Side-chain swaps in a minibinder against a bacterial response regulator

The target was a bacterial two-component system response regulator.

Target sequence: MKKILCVDDEPGILKVVEVVFQLEGFEVHTALSGYEMFEKLQSLTPDIILLDVLMPGMDGFEVCQKLKAEKETEKIPVVMFSVRCDIKDVERATQAGACRHIPKPVGMDNLVQQIKEVLKEMEQES

Starting binder: MKKKKEKKKKARKALLALLSMFFNFVLFAYRRGYKDLERYLDEIAEFFNEFAKYFTPEERKKIIDLMAYLADQLREKERRERRKQ

Predicted complex (target, then binder):
Amino acid sequence: MKKILCVDDEPGILKVVEVVFQLEGFEVHTALSGYEMFEKLQSLTPDIILLDVLMPGMDGFEVCQKLKAEKETEKIPVVMFSVRCDIKDVERATQAGACRHIPKPVGMDNLVQQIKEVLKEMEQES
Amino acid sequence: MKKKKEKKKKARKALLALLSMFFNFVLFAYRRGYKDLERYLDEIAEFFNEFAKYFTPEERKKIIDLMAYLADQLREKERRERRKQ
Repeated sequence: MKKILCVDDEPGILKVVEVVFQLEGFEVHTALSGYEMFEKLQSLTPDIILLDVLMPGMDGFEVCQKLKAEKETEKIPVVMFSVRCDIKDVERATQAGACRHIPKPVGMDNLVQQIKEVLKEMEQES
Repeated sequence: MKKKKEKKKKARKALLALLSMFFNFVLFAYRRGYKDLERYLDEIAEFFNEFAKYFTPEERKKIIDLMAYLADQLREKERRERRKQ
């Protein structure tokens, strides 16, 4: 069973995404901020992180940079999931180390498909 | 065998379409105002009721719980807005 950690400061968004991935057979964990995410990572090793950009305090670019700067978390694939999706945002996400940038709004079938594609790619690279 | 596989495929598409309706509802709630949001949730409930027989008991429970969660959040926000007047 694959573990996904979903990070977003909007509780309603997290609730929908949690249901989506639970129904797709994932073990789902959620965090309302980068700070809560880092607390959970002390005892959780997710297979993938779904990360919002627009969060108060620590935004998703900063969160991703910190994840990639630490040996314990640098190999965890990070997928950005944000309303911020112009070309500069995509370039900034790539420079921060994210492997995908998915715009909001997106169909839940497309979101699930892209998450599964990233996980499949990680298996082939290992 | 074809009818069973096709029925399961349609059921999964309906389930993901329903969850996309929930997602778009939540995504746009902060940008639109409260007065039409319960009508939108009613439309989601009607969609769910039409397709509910194609969902497993576990799928139905998760959808019902999600609907209740979102409806409660919106009704509480609506009550707060009325108190400010």

All structures and binding outcomes here were computed, not measured.

1. The first variant was F23R+F28I+K62P+L66I. Binder F23 lay among target I13, V16, F81, K104 and M108, while F28 grazed target P105, K62 hydrogen-bonded to target Q22, and L66 rested on target K15 and V16. The prediction placed it far below the starting design, which remained the reference. Arginine in a greasy pocket and proline within a helix were both plausible causes.

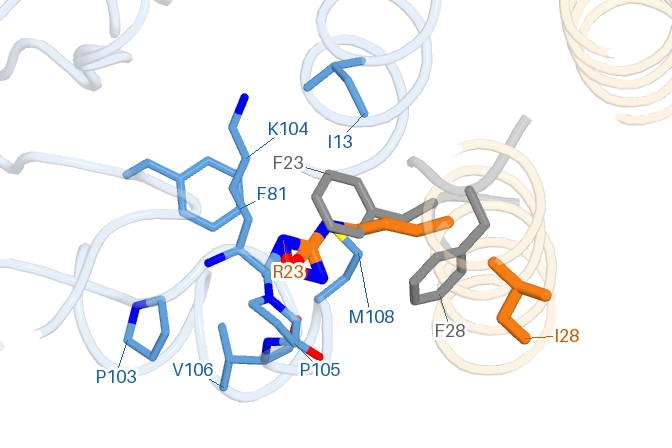
F23R and F28I, with old side chains in gray, new ones in orange, and target residues including I13, F81, P105 and M108 in blue. In every panel, a dashed line is a polar contact in that particular model; the discussion ignores those that don't recur across predictions.

2. V26A shortened a valine in binder helix 1 that sat against target G12 and I13. With this swap, the complex was predicted to form more readily, and the variant became the reference. Alanine kept both contacts, and binder L70 now reached target G12. Since glycine leaves the target backbone exposed, a smaller neighbor probably let the helices settle closer.

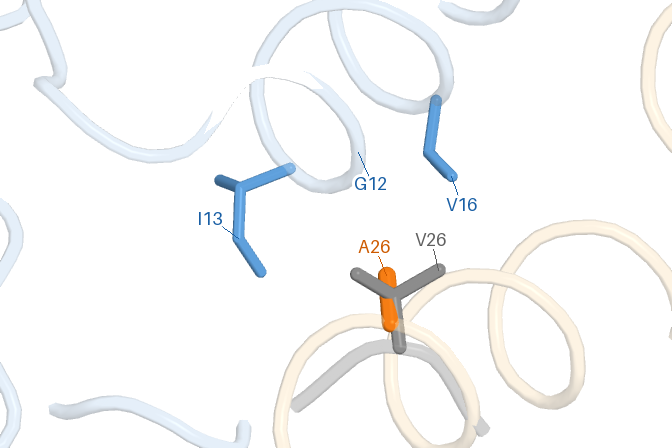
V26A beside target G12, I13 and V16.

3. L19F+Y69Q replaced a leucine touching target V20 and a tyrosine lying against target K15. Modelled binding deteriorated sharply, and no reliable arrangement of the complex emerged. Phenylalanine may have been too bulky at 19, or glutamine a poor substitute for a ring along the lysine's carbon chain.

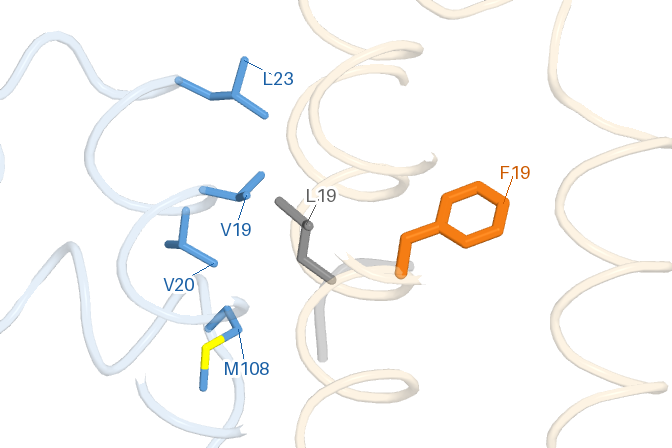
L19F laid onto the earlier pose, near target V19, V20, L23 and M108.

4. E59Q removed the charge from a residue in binder helix 3 that only brushed target L23. The predicted outlook for binding was neutral, so the swap was not kept. Glutamine made the same glancing contact, suggesting that the charge mattered little at this edge.

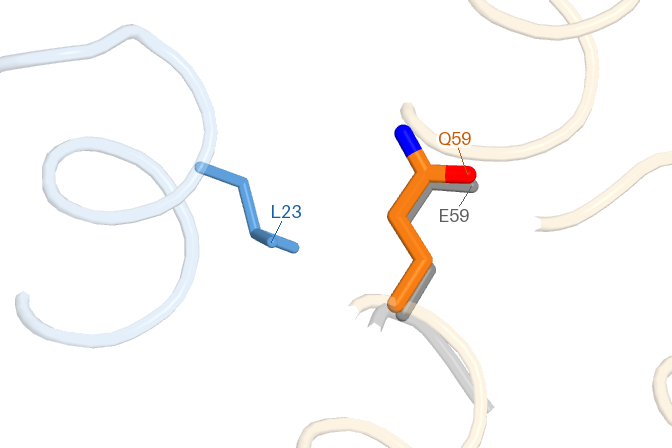
E59Q next to target L23.

5. Next came L19F+S20K+F23W+K62V. Binder L19 touched target V20 and F23 filled the pocket around target F81, while S20 and K62 hydrogen-bonded to the target's M108 backbone and Q22, respectively. Predicted affinity declined steeply. Three larger side chains on one helix face could have crowded the interface, and both hydrogen-bonding residues had been replaced too.

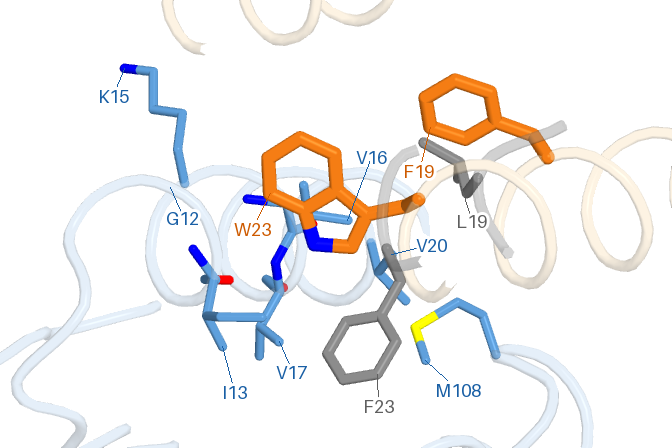
F23W and L19F overlaid on the earlier pose, with target I13, V16, V20 and M108.

6. R12S+L19A+F22I+F23I changed the arginine that formed a salt bridge with target E24, the leucine on target V20, and the rings on target V16 and in the F81 pocket. This variant's computed binding was much weaker than the reference's. Shrinking all four probably gave up too much hydrophobic surface along with the charge pair.

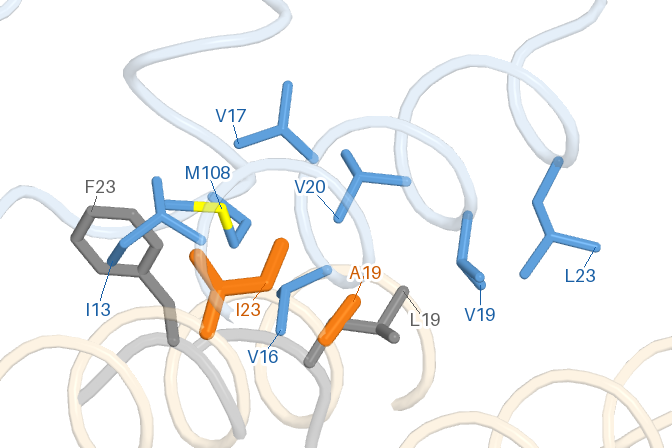
F23I and L19A placed on the earlier pose, facing target I13, V16, V20 and M108.

7. L16F put a ring in place of a leucine that contacted target M108 and D109. The calculation ranked it far below the reference. There was no dependable bound structure to explain why, though the ring may have lacked room with the binder seated as it then was.

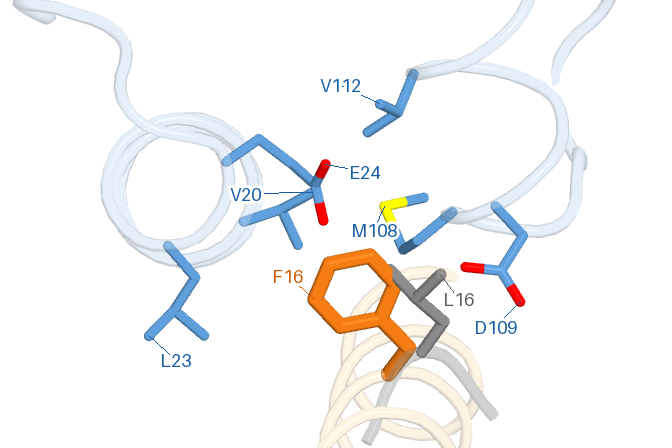
L16F among target V20, E24, M108, D109 and V112.

8. L19A+A26D+E59Q+Y69M altered residues facing target V20, G12 and I13, L23, and K15, respectively. After these swaps, the complex was expected to form far less readily. A26D was a reasonable suspect, since a carboxylate is costly to bury in a snug nonpolar spot, but the changes at 19 and 69 could also have contributed.

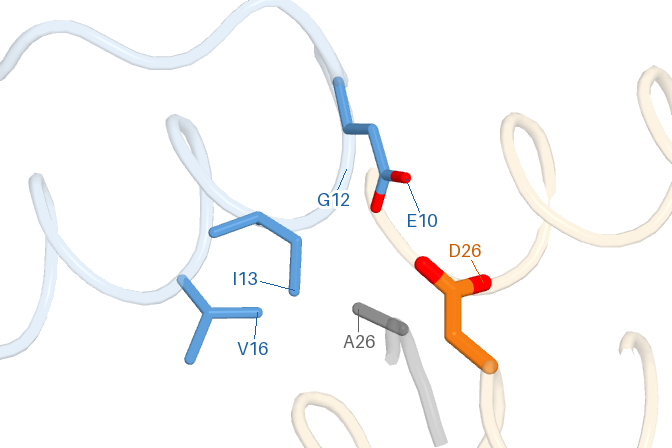
A26D superimposed on the earlier pose, near target E10, G12, I13 and V16.

9. L27A+Y69Q trimmed a leucine nestled against target I13, K104 and P105 and replaced the tyrosine on target K15. Predicted binding worsened greatly. Lost nonpolar contact at either site could have accounted for it. Y69Q was shared with variant 3 but was never tried alone.

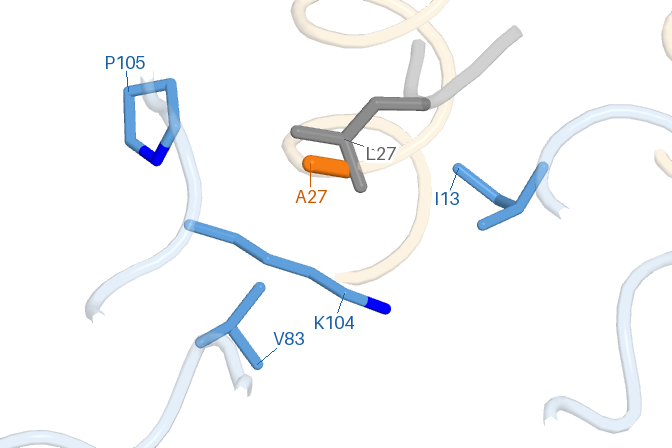
L27A beside target I13, V83, K104 and P105.

10. L19G+E59Q removed the side chain touching target V20 and neutralized the glutamate grazing target L23. The computed outlook for binding was positive, and the pair was carried into a new reference. G19 only skimmed target V16, V20 and M108, while Q59 settled against target L23 and binder L16 reached target E24. Binder F23 lost its contact with target V16, and L27 with target K104. Because E59Q alone had been neutral, glycine probably made the difference, perhaps by letting the helix reseat, despite its usual cost to helix stability.

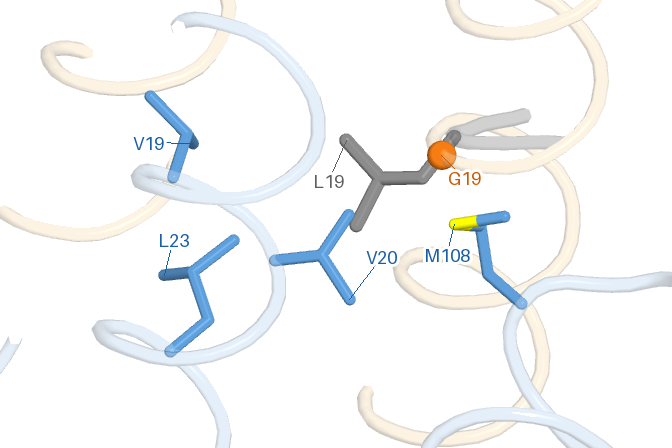
L19G opposite target V19, V20, L23 and M108.

11. L16E+K62R+Y69H+L70Y involved both contacting helices. Binder L16 had touched target E24 and D109, K62 target Q22 and L23, Y69 target K15, and L70 target G12 and V16. Modelled affinity fell heavily. Glutamate between two acidic target residues would likely have been repelled, although its effect could not be separated from the other three.

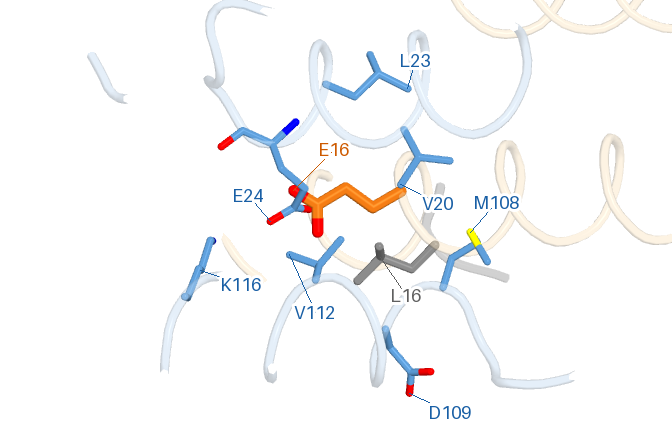
L16E laid onto the earlier pose, with target E24, M108, D109 and K116.

12. L66F enlarged a leucine lying across target K15, V16 and V19. Binding of this variant was predicted to be far weaker than that of the reference, with no trustworthy placement on the target. As a single swap, it suggested that this stretch of target helix fitted leucine much better than a broad, rigid ring.

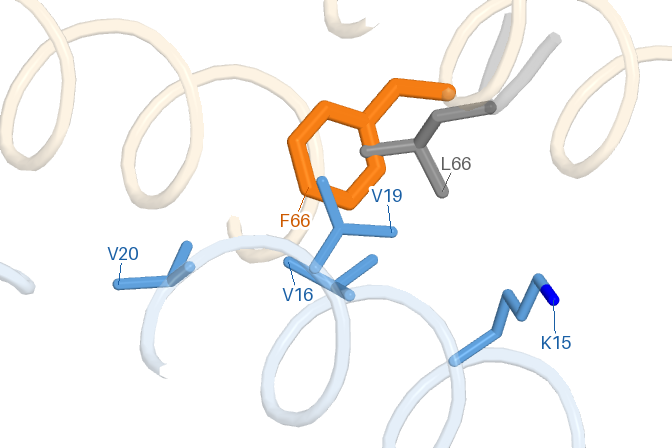
L66F overlaid on the earlier pose, against target K15, V16, V19 and V20.

13. L16F+E58F+Y69F+L70F introduced four phenylalanines. Binder L16 had touched target E24 and D109, Y69 target K15, and L70 target G12 and V16, whereas E58 had no consistent partner. The prediction put the variant above the reference, which it replaced. F16 spanned target V20, E24, M108, D109 and V112, F58 picked up target L23, F69 added target G12, and F70 kept the leucine's partners. Broader nonpolar coverage was the likely reason, with no single swap isolated. L16F had fared badly in variant 7, so its context evidently mattered, and G19 may have made room for it.

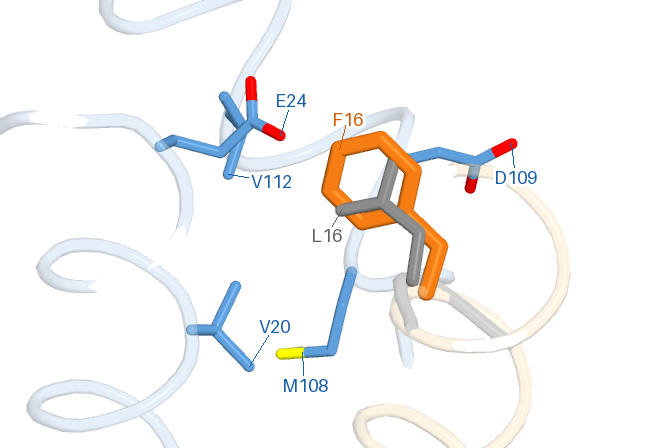
L16F with target V20, E24, M108, D109 and V112.

14. L15A cut back a leucine resting on target L23. The complex was predicted to form about as readily, and the reference stood. Alanine hardly reached target L23, while binder R12 gained packing against target E24. Binder F58, Q59 and K62 also covered that target leucine, which may have made L15 dispensable.

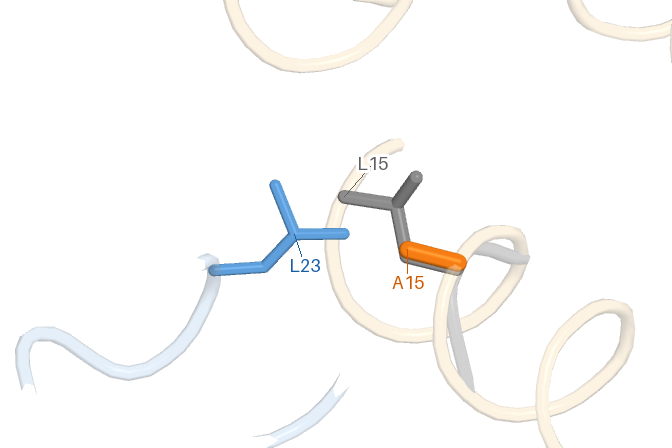
L15A next to target L23.

15. L66I+F69E changed the leucine on target K15, V16 and V19 and the ring on target G12 and K15. Computed binding deteriorated severely. Glutamate might have been expected to pair with the lysine, but any such attraction apparently failed to offset losing the ring, adding a beta-branched residue at 66, or both.

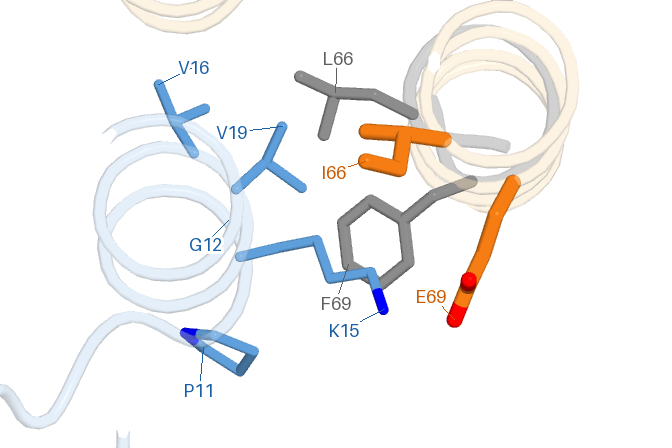
L66I and F69E set on the earlier pose, near target G12, K15, V16 and V19.

16. F16I replaced the ring that spanned target V20, E24, M108, D109 and V112. The predicted outlook for binding was negative. Isoleucine held only target M108 and D109, and binder F23 lost target P105. A new salt bridge from binder R12 to target D109 did not compensate, suggesting that reach at 16 mattered in this background.

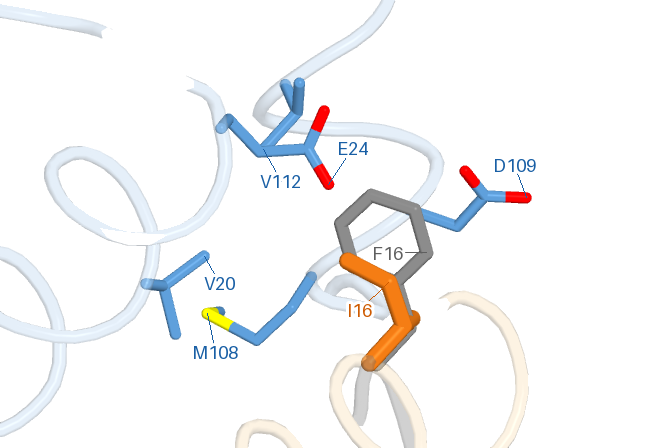
F16I facing target V20, E24, M108, D109 and V112.

17. F16M+I63V changed the same ring and an isoleucine at the fringe of target L23. Predicted affinity held about steady, and neither swap was kept. Methionine retained all the ring's partners except target V112, V63 made no lasting contact, and binder R12 again paired with target D109. A long, flexible side chain seemed to cover this patch better than isoleucine had.

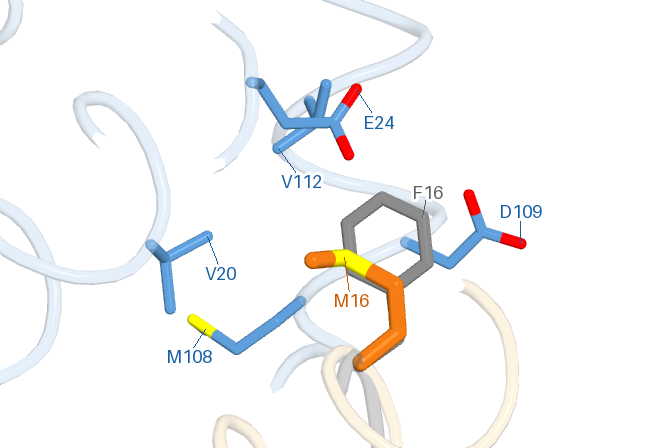
F16M among target V20, E24, M108, D109 and V112.

18. L27F enlarged the leucine against target I13, K104 and P105. This variant's modelled binding was on par with that of the reference, which stayed. The ring kept those partners and added target V83, but binder A26 lost target I13, so the gain and loss may have cancelled.

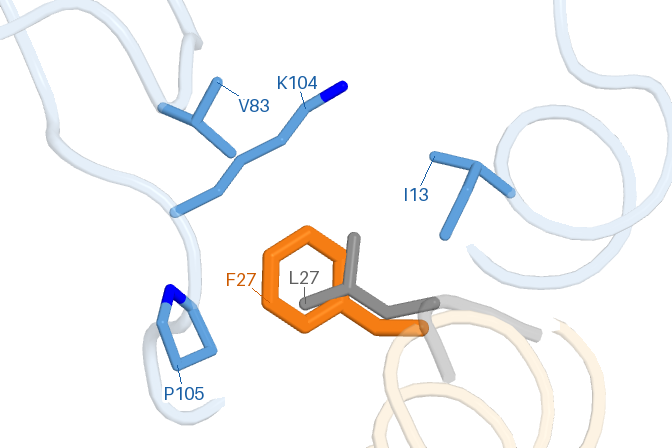
L27F beside target I13, V83, K104 and P105.

19. F58Y added a hydroxyl to the ring on target L23. The calculation placed it roughly level with the reference, and it was not adopted. Tyrosine made the same contact, presumably leaving its hydroxyl in solvent.

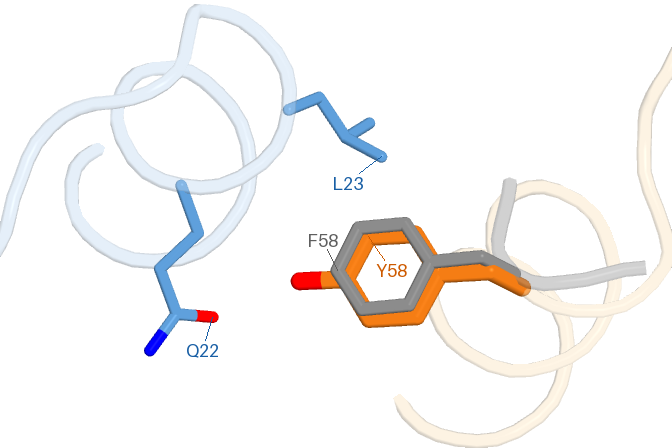
F58Y near target Q22 and L23.

The best design overall was variant 13, which carried L16F+L19G+V26A+E58F+E59Q+Y69F+L70F relative to the start. It was predicted to bind far better than the starting design, through a confidently modelled interface.

Final binder: MKKKKEKKKKARKALFALGSMFFNFALFAYRRGYKDLERYLDEIAEFFNEFAKYFTPFQRKKIIDLMAFFADQLREKERRERRKQ

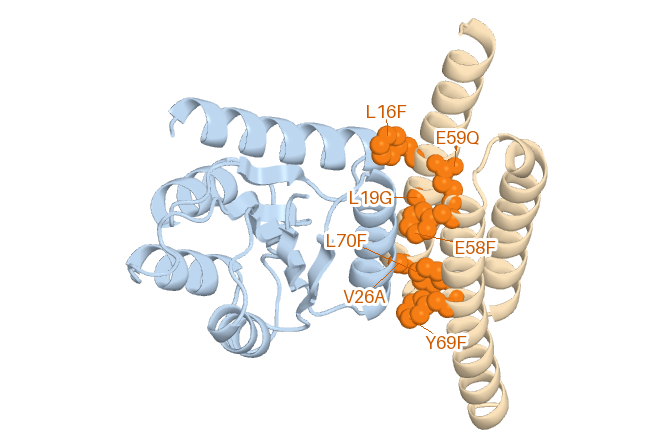
The whole final complex, with the target in pale blue, the binder in pale orange, and side chains that differ from the start as orange spheres.

For this target, the predictions favored a mostly hydrophobic face built from binder helices 1 and 3, with large and small side chains carefully placed. On helix 1, that meant phenylalanine at 23 in the pocket lined by target I13, F81 and M108, another at 22 on target V16, and leucine or phenylalanine at 27. Small residues suited the close approaches: alanine at 26 opposite target G12, and glycine at 19 opposite target V20. In the final background, phenylalanine or methionine at 16 bridged target V20 and M108.

On helix 3, the favored set was leucine at 66, phenylalanines at 69 and 70 over target G12, K15 and V16, and phenylalanine or tyrosine at 58 on target L23. Binder R12, S20 and K62 supplied polar links to target E24, the M108 backbone and Q22, though none was tested alone. Binder positions 15 and 59 tolerated the swaps tried.

The predictions argued most directly against phenylalanine at binder position 66, isoleucine at 16, and phenylalanine at 16 without the accompanying changes. Less directly, because those swaps came in groups, they disfavored charges at 16, 23 or 26, a ring at 19, polar replacements at 69, and proline within a contacting helix.